# Antibody Fv variants against avidin

Target, avidin from Neobatrachia: MRMKIPAVLTLALLSFTLCTGQKCNLAGQWKNDLGSEMTIDTVFKNGTFLGKYLTAVSSTNKTIVLSPLIGYQQLTDLPSFGFTVKWLFSNSITVFTGQCFLNTSGQRVLQTSWLLRSETQDPQNNWSQTRLGYNIFYPLKKRN

Starting binder, heavy (H:) and light (L:) chains, each numbered sequentially: VH: QITLKESGPTLVKPTQTLTLTCTVSGFSLTDYDVHWIRQPPGKALEWLGVISKNGNTKYNAAFMSRLTITKDNSKNQVVLTMNNMDPVDTATYYCARDQLMLFVFDYWGQGTLVTVSS VL: DIQMTQSPSSLSASVGDRVTITCKASQDLFFFLAWYQQKPGKAPKLLIYDAFNRATGVPDRFSGSGYGTDFTFTISSLQPEDIATYFCQQALRLPLTFGQGTKLEIK

Computed backbone of the complex, before any changes:
């Protein structure tokens, strides 16, 4: 059974969600438990965002490679989200999905699952080309 | 307050080596990449190189044979050394902080004009 | 190396005018482009990053747009303190490269 919201309450809820911030928002700078970093730009009113991903591992030890990402987050207090990274150093795509939580100190944490898809020339190899895993992203502390 | 400040000679003779020191305050060199950029009078900015928070360096190929960037994290100093200076190297030299993986510079030093002449 | 071409190279406008500067890249930047303001005798100041985002403290009369190779910087209502040279910068890969600048003057 789904709650039905009266028209007046719907307008108030819409104004409320546009006027107040979530407890947890994806915008900012992040580092995962493997040392990769990403930056997510200001989240738009419709929940879309752009960002950049820097992997801790590249095809060369001295290559600095940034890859673009795009995604959505929900506009709730502890939002679920998804984003796609278009790797610029390979013909691969990673999709991330997860949720933004607050830890016991009130800091944001992104708990994610991901699917890394590599290309194959043979459709019969399709089902062996996707890897899955988990990443936890922690905010990089803002510094003076 | 986050600051960067370039120091070193303002006049250098051709063939001499330029050494500039960027002294930073308000952030740690272990957290941010620092770049060197120069601007010849009336011309576009030219990127020279970077030293990463981890100490790795990358140089613009046009300058790579005569350019070295080092740092001392405990002294908050980044040092640019440029050999075999030529009058064409006359420029204002800036150090700038990279805004964490963005390749954009949120804080710049005031710059120091280096004139290369006989 | 990625080449950045700005136009115009100079511009005269009146207070209150809408000012538009363009920047073209020789390669696809996606949205990895920044705009800087440089006043005479001063270091550049970051205004816009990732093509669209204003840096902290930058007035909302400054905006950016574009994706790929063609980018636009706009001042919606020119103010006297906006006299400066404006540069674009590609932020995709090293070596980082800059436009030649647009010198903005008040009539």
């Amino acid at each position: 059974m789904r709650m039905k919201i009266p028209a007046v309450l719907t307008l108030a809820l819409l104004s409320f969600t546009l006027c107040t911030g979530q407890k947890c928002n994806l915008a900012g700078q992040w580092k995962n438990d493997l040392g990769s970093e990403m930056t997510i730009d200001t989240v738009f009113k419709n929940g879309t965002f752009l960002g950049k991903y820097l992997t801790a591992v590249s095809s060369t030890n001295k290559t600095i490679v940034l890859s673009p990402l795009i995604g959505y987050q929900q506009l709730t207090d502890l939002p679920s989200f998804g984003f796609t990274v278009k790797w610029l150093f390979s013909n691969s795509i990673t999709v991330f999905t997860g949720q933004c939580f607050l830890n016991t100190s009130g800091q944001r944490v992104l708990q994610t699952s991901w699917l890394l898809r590599s290309e194959t020339q043979d459709p019969q190899n399709n089902w062996s080309q996707t890897r899955l895993g988990y990443n936890i992203f922690y905010p990089l502390k803002k510094r003076n | 307050q986050i600051t960067l400040k370039e120091s070193g000679p303002t006049l250098v003779k051709p063939t001499q080596t330029l050494t500039l020191t960027c002294t930073v305050s308000g952030f740690s060199l272990t957290d941010y990449d620092v770049h060197w950029i120069r601007q010849p009078p009336g011309k576009a900015l030219e990127w020279l190189g970077v030293i990463s928070k981890n100490g790795n360096t990358k140089y613009n190929a046009a300058f790579m044979s005569r350019l070295t960037i080092t740092k001392d994290n405990s002294k908050n100093q980044v040092v640019l050394t440029m050999n075999n200076m030529d009058p064409v190297d006359t420029a204002t030299y800036y150090c700038a902080r990279d805004q964490l993986m963005l390749f954009v510079f949120d804080y710049w030093g005031q710059g120091t004009l280096v004139t290369v002449s006989s | 190396d990625i080449q950045m071409t700005q136009s115009p190279s100079s511009l005269s406008a009146s207070v209150g005018d809408r000012v538009t500067i363009t920047c073209k890249a020789s390669q696809d930047l996606f949205f990895f482009l920044a705009w800087y303001q440089q006043k005479p005798g001063k270091a550049p100041k970051l205004l816009i990053y990732d093509a669209f985002n204003r840096a902290t403290g930058v007035p909302d009369r400054f905006s950016g747009s574009g994706y790929g190779t063609d980018f636009t910087f706009t001042i919606s209502s020119l103010q006297p303190e906006d006299i400066a040279t404006y540069f674009c910068q590609q932020a995709l890969r090293l070596p980082l490269t800059f436009g030649q600048g647009t010198k903005l003057e008040i009539k």

All structures and binding outcomes here are computed predictions, and none has been measured in an experiment.

## CDR-L1 and companion heavy-chain sites

Trial 1. Is the binder predicted to bind worse after L:F30D than the starting design does?

Result: Yes, it is predicted to bind worse. L:Phe30 rests against target Pro68 and Leu88, and with aspartate there the binder cannot be placed reliably. A small, charged side chain probably suits this nonpolar patch poorly. The starting design remains the running best.

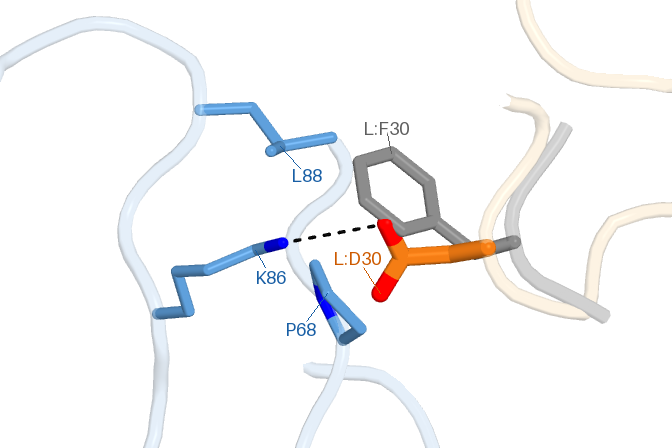
L:F30D beside target Pro68, Lys86 and Leu88, with the old side chain gray, the new one orange and target residues blue. Here and below, any dashes link polar atoms that lie close in one sampled model; a bond that most other predictions lack is treated as absent in the text.

Trial 2. What is the predicted verdict on L:F31W: tighter, looser or the same?

Result: Much tighter in the model, and this becomes the running best. L:Phe31 contacts target Leu50, Gly51, Lys52 and Pro68. Tryptophan keeps Leu50 and Pro68 and trades the others for Ile70, so its larger ring may cover this hydrophobic surface better. Elsewhere, H:Lys58 meets target Ile64, while L:Leu92 gains contact with target Val65 and a backbone hydrogen bond to Leu66.

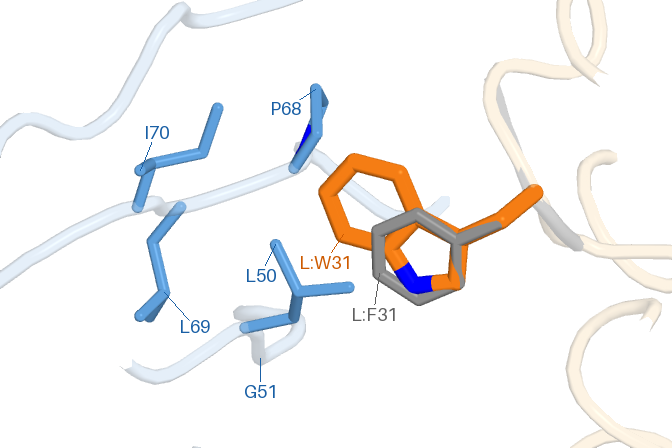
L:F31W near target Leu50, Pro68 and Ile70, with the old binder laid onto the new pose.

Trial 3. Would H:L100D with L:F32Y tighten or loosen the grip?

Result: Loosen it greatly, by prediction, so neither is kept. In the running best, H:Leu100 of CDR-H3 lies against target Gln29 and hydrogen-bonds to it through the backbone. L:Phe32 sits against target Lys52, Leu66 and Pro68. The variant has no dependable placement. Both replacements add polarity where burial may be costly, but their effects cannot be separated.

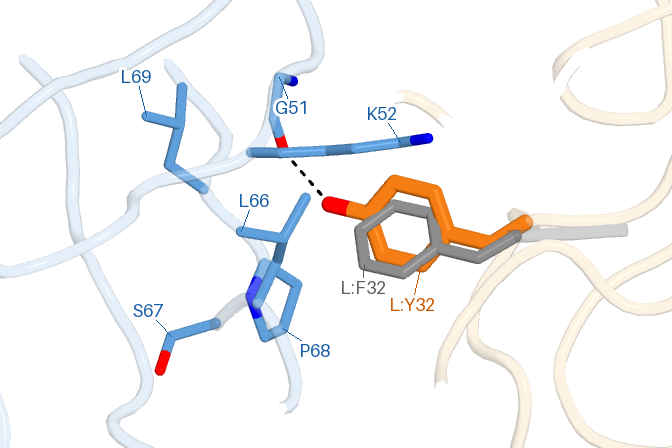
L:F32Y beside target Lys52, Leu66 and Pro68.

Trial 4. Could H:G26A with L:F32N cost the binder some of its grip?

Result: Yes, the predicted grip loosens sharply, and both are dropped. H:Gly26 only grazes target Asn144, whereas L:Phe32 lies against target Lys52, Leu66 and Pro68. Exchanging that ring for a small amide seems the likelier cause, although the variant's pose is uncertain and neither replacement is tested alone.

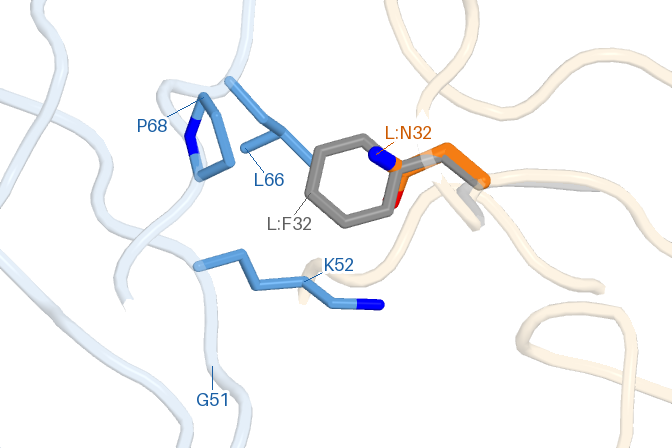
L:F32N near target Lys52, Leu66 and Pro68, with the variant laid onto the earlier design's pose.

## CDR-H3, CDR-L2 and CDR-L3

Trial 5. What is the binding consequence of H:L100I with L:D50G?

Result: Greatly reduced predicted binding, so the running best stands. Isoleucine loses the backbone hydrogen bond that H:Leu100 makes to target Gln29 and only skims Gln29, Glu37 and Thr39. Glycine relieves the like-charge approach of L:Asp50 to target Asp41, but removes its salt bridge to target Lys52. L:Leu92 also loses its backbone bond to target Leu66. Any of these losses could contribute.

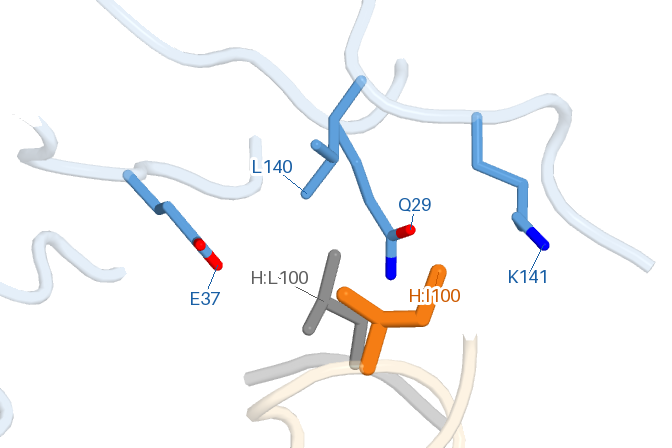
H:L100I near target Gln29, Glu37 and Leu140.

Trial 6. Is the binder worse after H:R97L with L:R93F than the running best is?

Result: Yes, it is expected to bind worse, and neither is kept. H:Arg97 brushes target Asn144, while leucine finds no lasting contact. L:Arg93 lies along target Thr63 and Val65, but phenylalanine meets Leu88 instead. Target Leu66 loses both its contact with L:Phe32 and its backbone bond with L:Leu92, suggesting that the light chain sits less snugly.

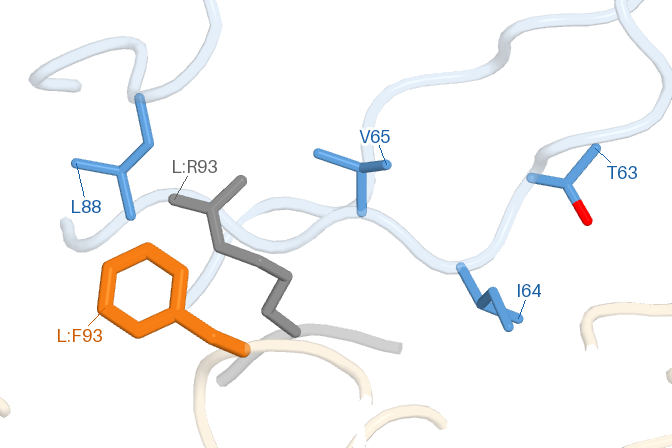
L:R93F among target Thr63, Val65 and Leu88.

Trial 7. What is the verdict on L:R93I: tighter, looser or the same?

Result: About the same in the model, so arginine stays. Isoleucine keeps the contacts with target Thr63 and Val65, which suggests that this position relies more on aliphatic contact than on positive charge.

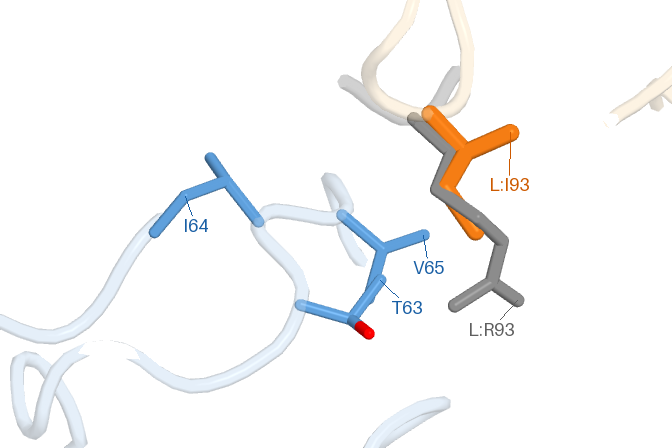
L:R93I beside target Thr63, Ile64 and Val65.

Trial 8. Would L:Y49N with L:N53W tighten or loosen the grip?

Result: Loosen it, by prediction, and both are set aside. Framework L:Tyr49 and CDR-L2 L:Asn53 each hydrogen-bond to target Asp41. Afterwards, L:Asn49 has no stable contact and L:Trp53 leans on target Thr42 and Phe44. The new packing apparently fails to compensate for the lost polar bonds.

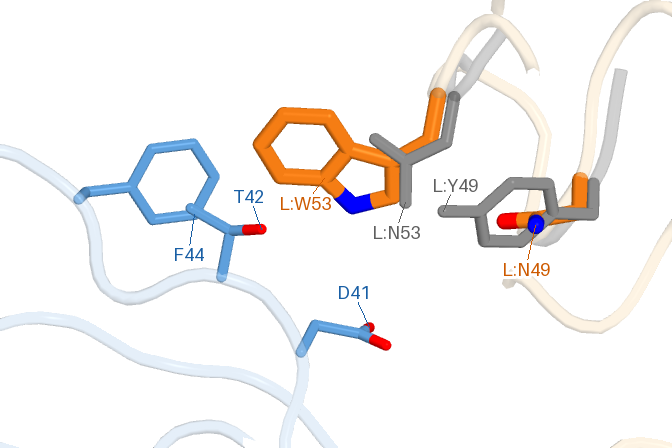
L:Y49N and L:N53W near target Asp41, Thr42 and Phe44.

## Around the target loop from Lys62 to Leu66

Trial 9. Could H:K58Y with H:F103L cost the binder some of its grip?

Result: No, the predicted grip tightens, and both join the running best. H:Lys58 of CDR-H2 contacts only target Ile64, while tyrosine spreads across Lys62, Thr63 and Ile64. H:Leu103 keeps the phenylalanine's contact with target Leu66 but gives up Ile64, and H:Gln99 gains a hydrogen bond to target Gln29. Broader coverage of the loop by a flat ring is a plausible reason, though the credit belongs to the pair.

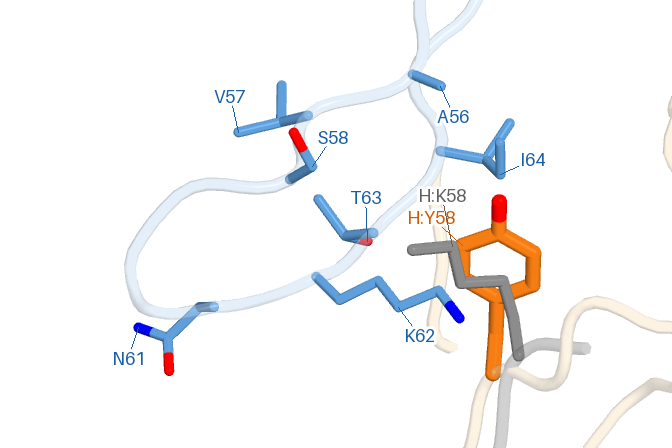
H:K58Y beside target Lys62, Thr63 and Ile64.

Trial 10. What does L:D50E with L:L92R do to binding?

Result: Predicted binding is greatly reduced, so neither is carried forward. L:Glu50 retains the salt bridge to target Lys52 and stays close to target Asp41. L:Arg92 retains the backbone bond to target Leu66 and the contact with Leu88. L:Asn53 loses a hydrogen bond to target Thr42, while L:Leu94 gains one to target Thr63. These small shifts do not explain so large a drop.

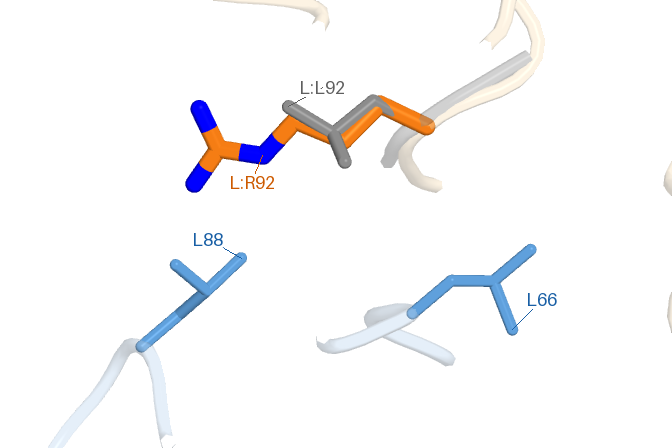
L:L92R near target Leu66 and Leu88.

Trial 11. Is the binder worse after H:K53S with L:L92Q than the running best is?

Result: No, it is predicted to bind about the same, and the running best is unchanged. Serine loses the salt bridge from H:Lys53 to target Glu37. L:Gln92 gives up target Leu88, but keeps the backbone bond to Leu66 and adds a side-chain hydrogen bond to that backbone. Either the lost contacts matter little or the gains offset them.

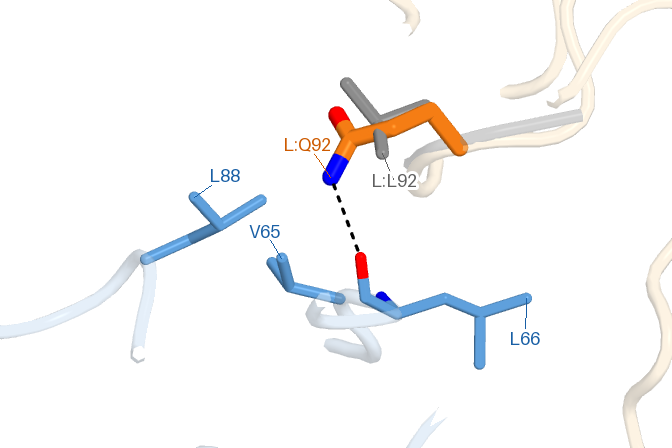
L:L92Q beside target Val65, Leu66 and Leu88.

Trial 12. What is the verdict on H:Y58F with L:F52R: tighter, looser or the same?

Result: About the same, as computed, and neither is adopted. H:Phe58 still covers target Lys62, Thr63 and Ile64 and adds Ser59, so the tyrosine hydroxyl looks dispensable. L:Arg52 loses the contact that L:Phe52 makes with target Leu50, with no evident net cost.

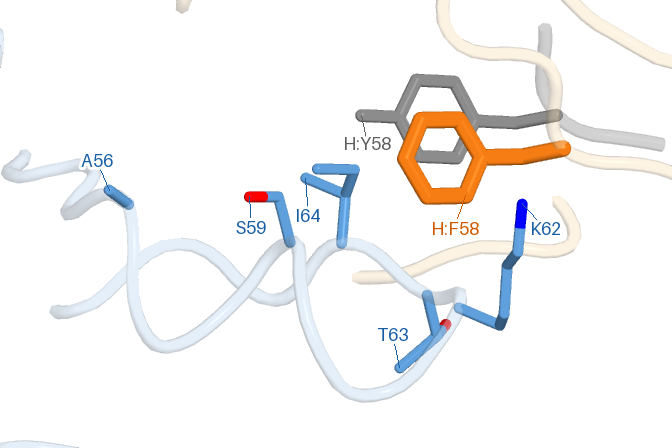
H:Y58F near target Ser59, Lys62, Thr63 and Ile64.

Trial 13. Would L:F32E with L:L94F tighten or loosen the grip?

Result: Loosen it severely in the model, so both are dropped. L:Phe32 contacts target Lys52, Leu66, Ser67 and Pro68, while L:Leu94 holds target Ile64 through packing and a backbone hydrogen bond. No reliable arrangement emerges for the variant. Glutamate probably suits the largely nonpolar site poorly despite the nearby lysine, though the bulkier L:Phe94 may also interfere.

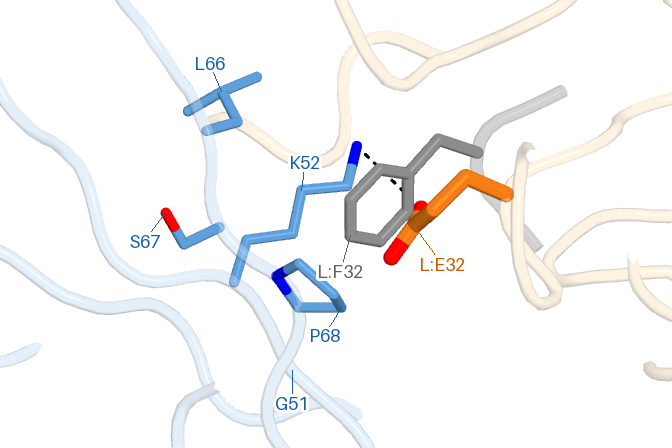
L:F32E among target Lys52, Leu66, Ser67 and Pro68.

## CDR-H3 and the target strands

Trial 14. Could H:M101L cost the binder some of its grip?

Result: No, the predicted grip stays about as before, and the running best keeps methionine. H:Met101 contacts target Leu54, and leucine adds Glu37 and Met38. The hydrogen bond to target Gln29 passes from H:Gln99 to the backbone of H:Leu100. Touching more residues brings no clear benefit here.

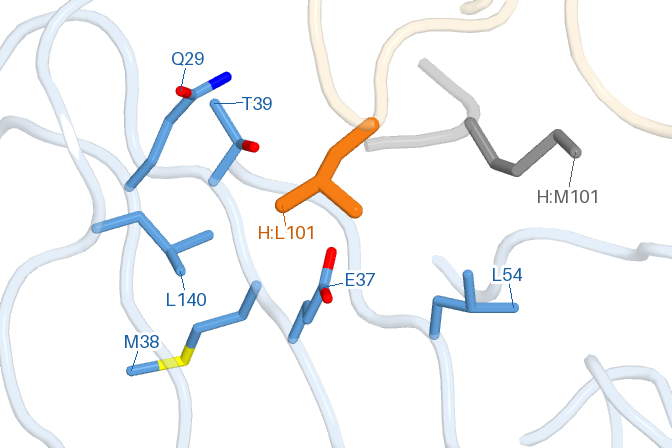
H:M101L near target Glu37, Met38 and Leu54, with the old binder laid onto the new pose.

Trial 15. What is the binding consequence of H:D98G with H:M101L?

Result: Enhanced predicted binding, and both enter the running best. Neither H:Asp98 nor H:Gly98 makes a persistent target contact. H:Leu101 leaves the methionine's partner, target Leu54, for Gln29, Glu37, Met38 and Thr39. Since H:M101L alone makes little difference, glycine appears to be the deciding addition, at least alongside leucine. Its flexibility, or the removal of a charge, may let the loop settle differently.

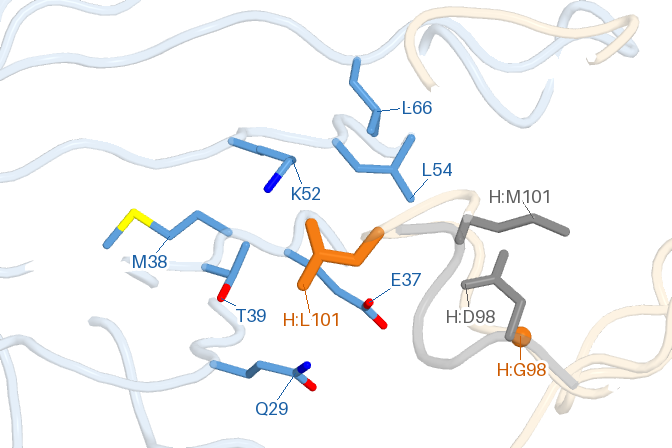
H:D98G and H:M101L with target Gln29, Glu37, Met38, Thr39 and Leu54.

## The whole interface

The overall best is the design from trial 15, carrying L:F31W, H:K58Y, H:F103L, H:D98G and H:M101L. It is predicted to bind far better than the start, with a confidently modelled interface.

Final sequence: VH: QITLKESGPTLVKPTQTLTLTCTVSGFSLTDYDVHWIRQPPGKALEWLGVISKNGNTYYNAAFMSRLTITKDNSKNQVVLTMNNMDPVDTATYYCARGQLLLLVFDYWGQGTLVTVSS VL: DIQMTQSPSSLSASVGDRVTITCKASQDLFWFLAWYQQKPGKAPKLLIYDAFNRATGVPDRFSGSGYGTDFTFTISSLQPEDIATYFCQQALRLPLTFGQGTKLEIK

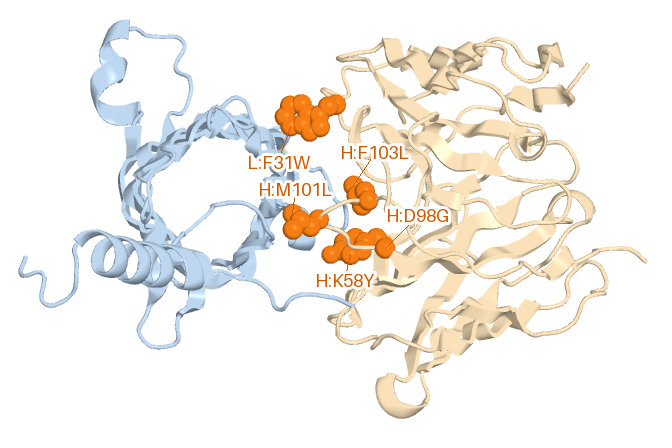
The final complex, with the target pale blue, the binder pale orange and side chains that differ from the start as orange spheres.

The predictions favor an aromatic CDR-L1 around target Pro68, made of L:Phe30, L:Trp31 and L:Phe32. Along the target loop from Lys62 to Leu66, they favor a ring such as H:Tyr58 together with H:Leu103, plus backbone hydrogen bonds from L:Leu92 and L:Leu94. Either L:Arg93 or L:Ile93 serves beside target Val65. Against the strands bearing target Gln29 and Glu37 to Thr39, they favor nonpolar H:Leu101 accompanied by H:Gly98.

The predictions disfavor aspartate in place of L:Phe30. On the less certain evidence of paired replacements, they also disfavor making L:Phe32 more polar, replacing H:Leu100, exchanging L:Asp50 opposite target Lys52 even for glutamate, and removing the hydrogen-bonding side chains L:Tyr49 and L:Asn53 near target Asp41 and Thr42.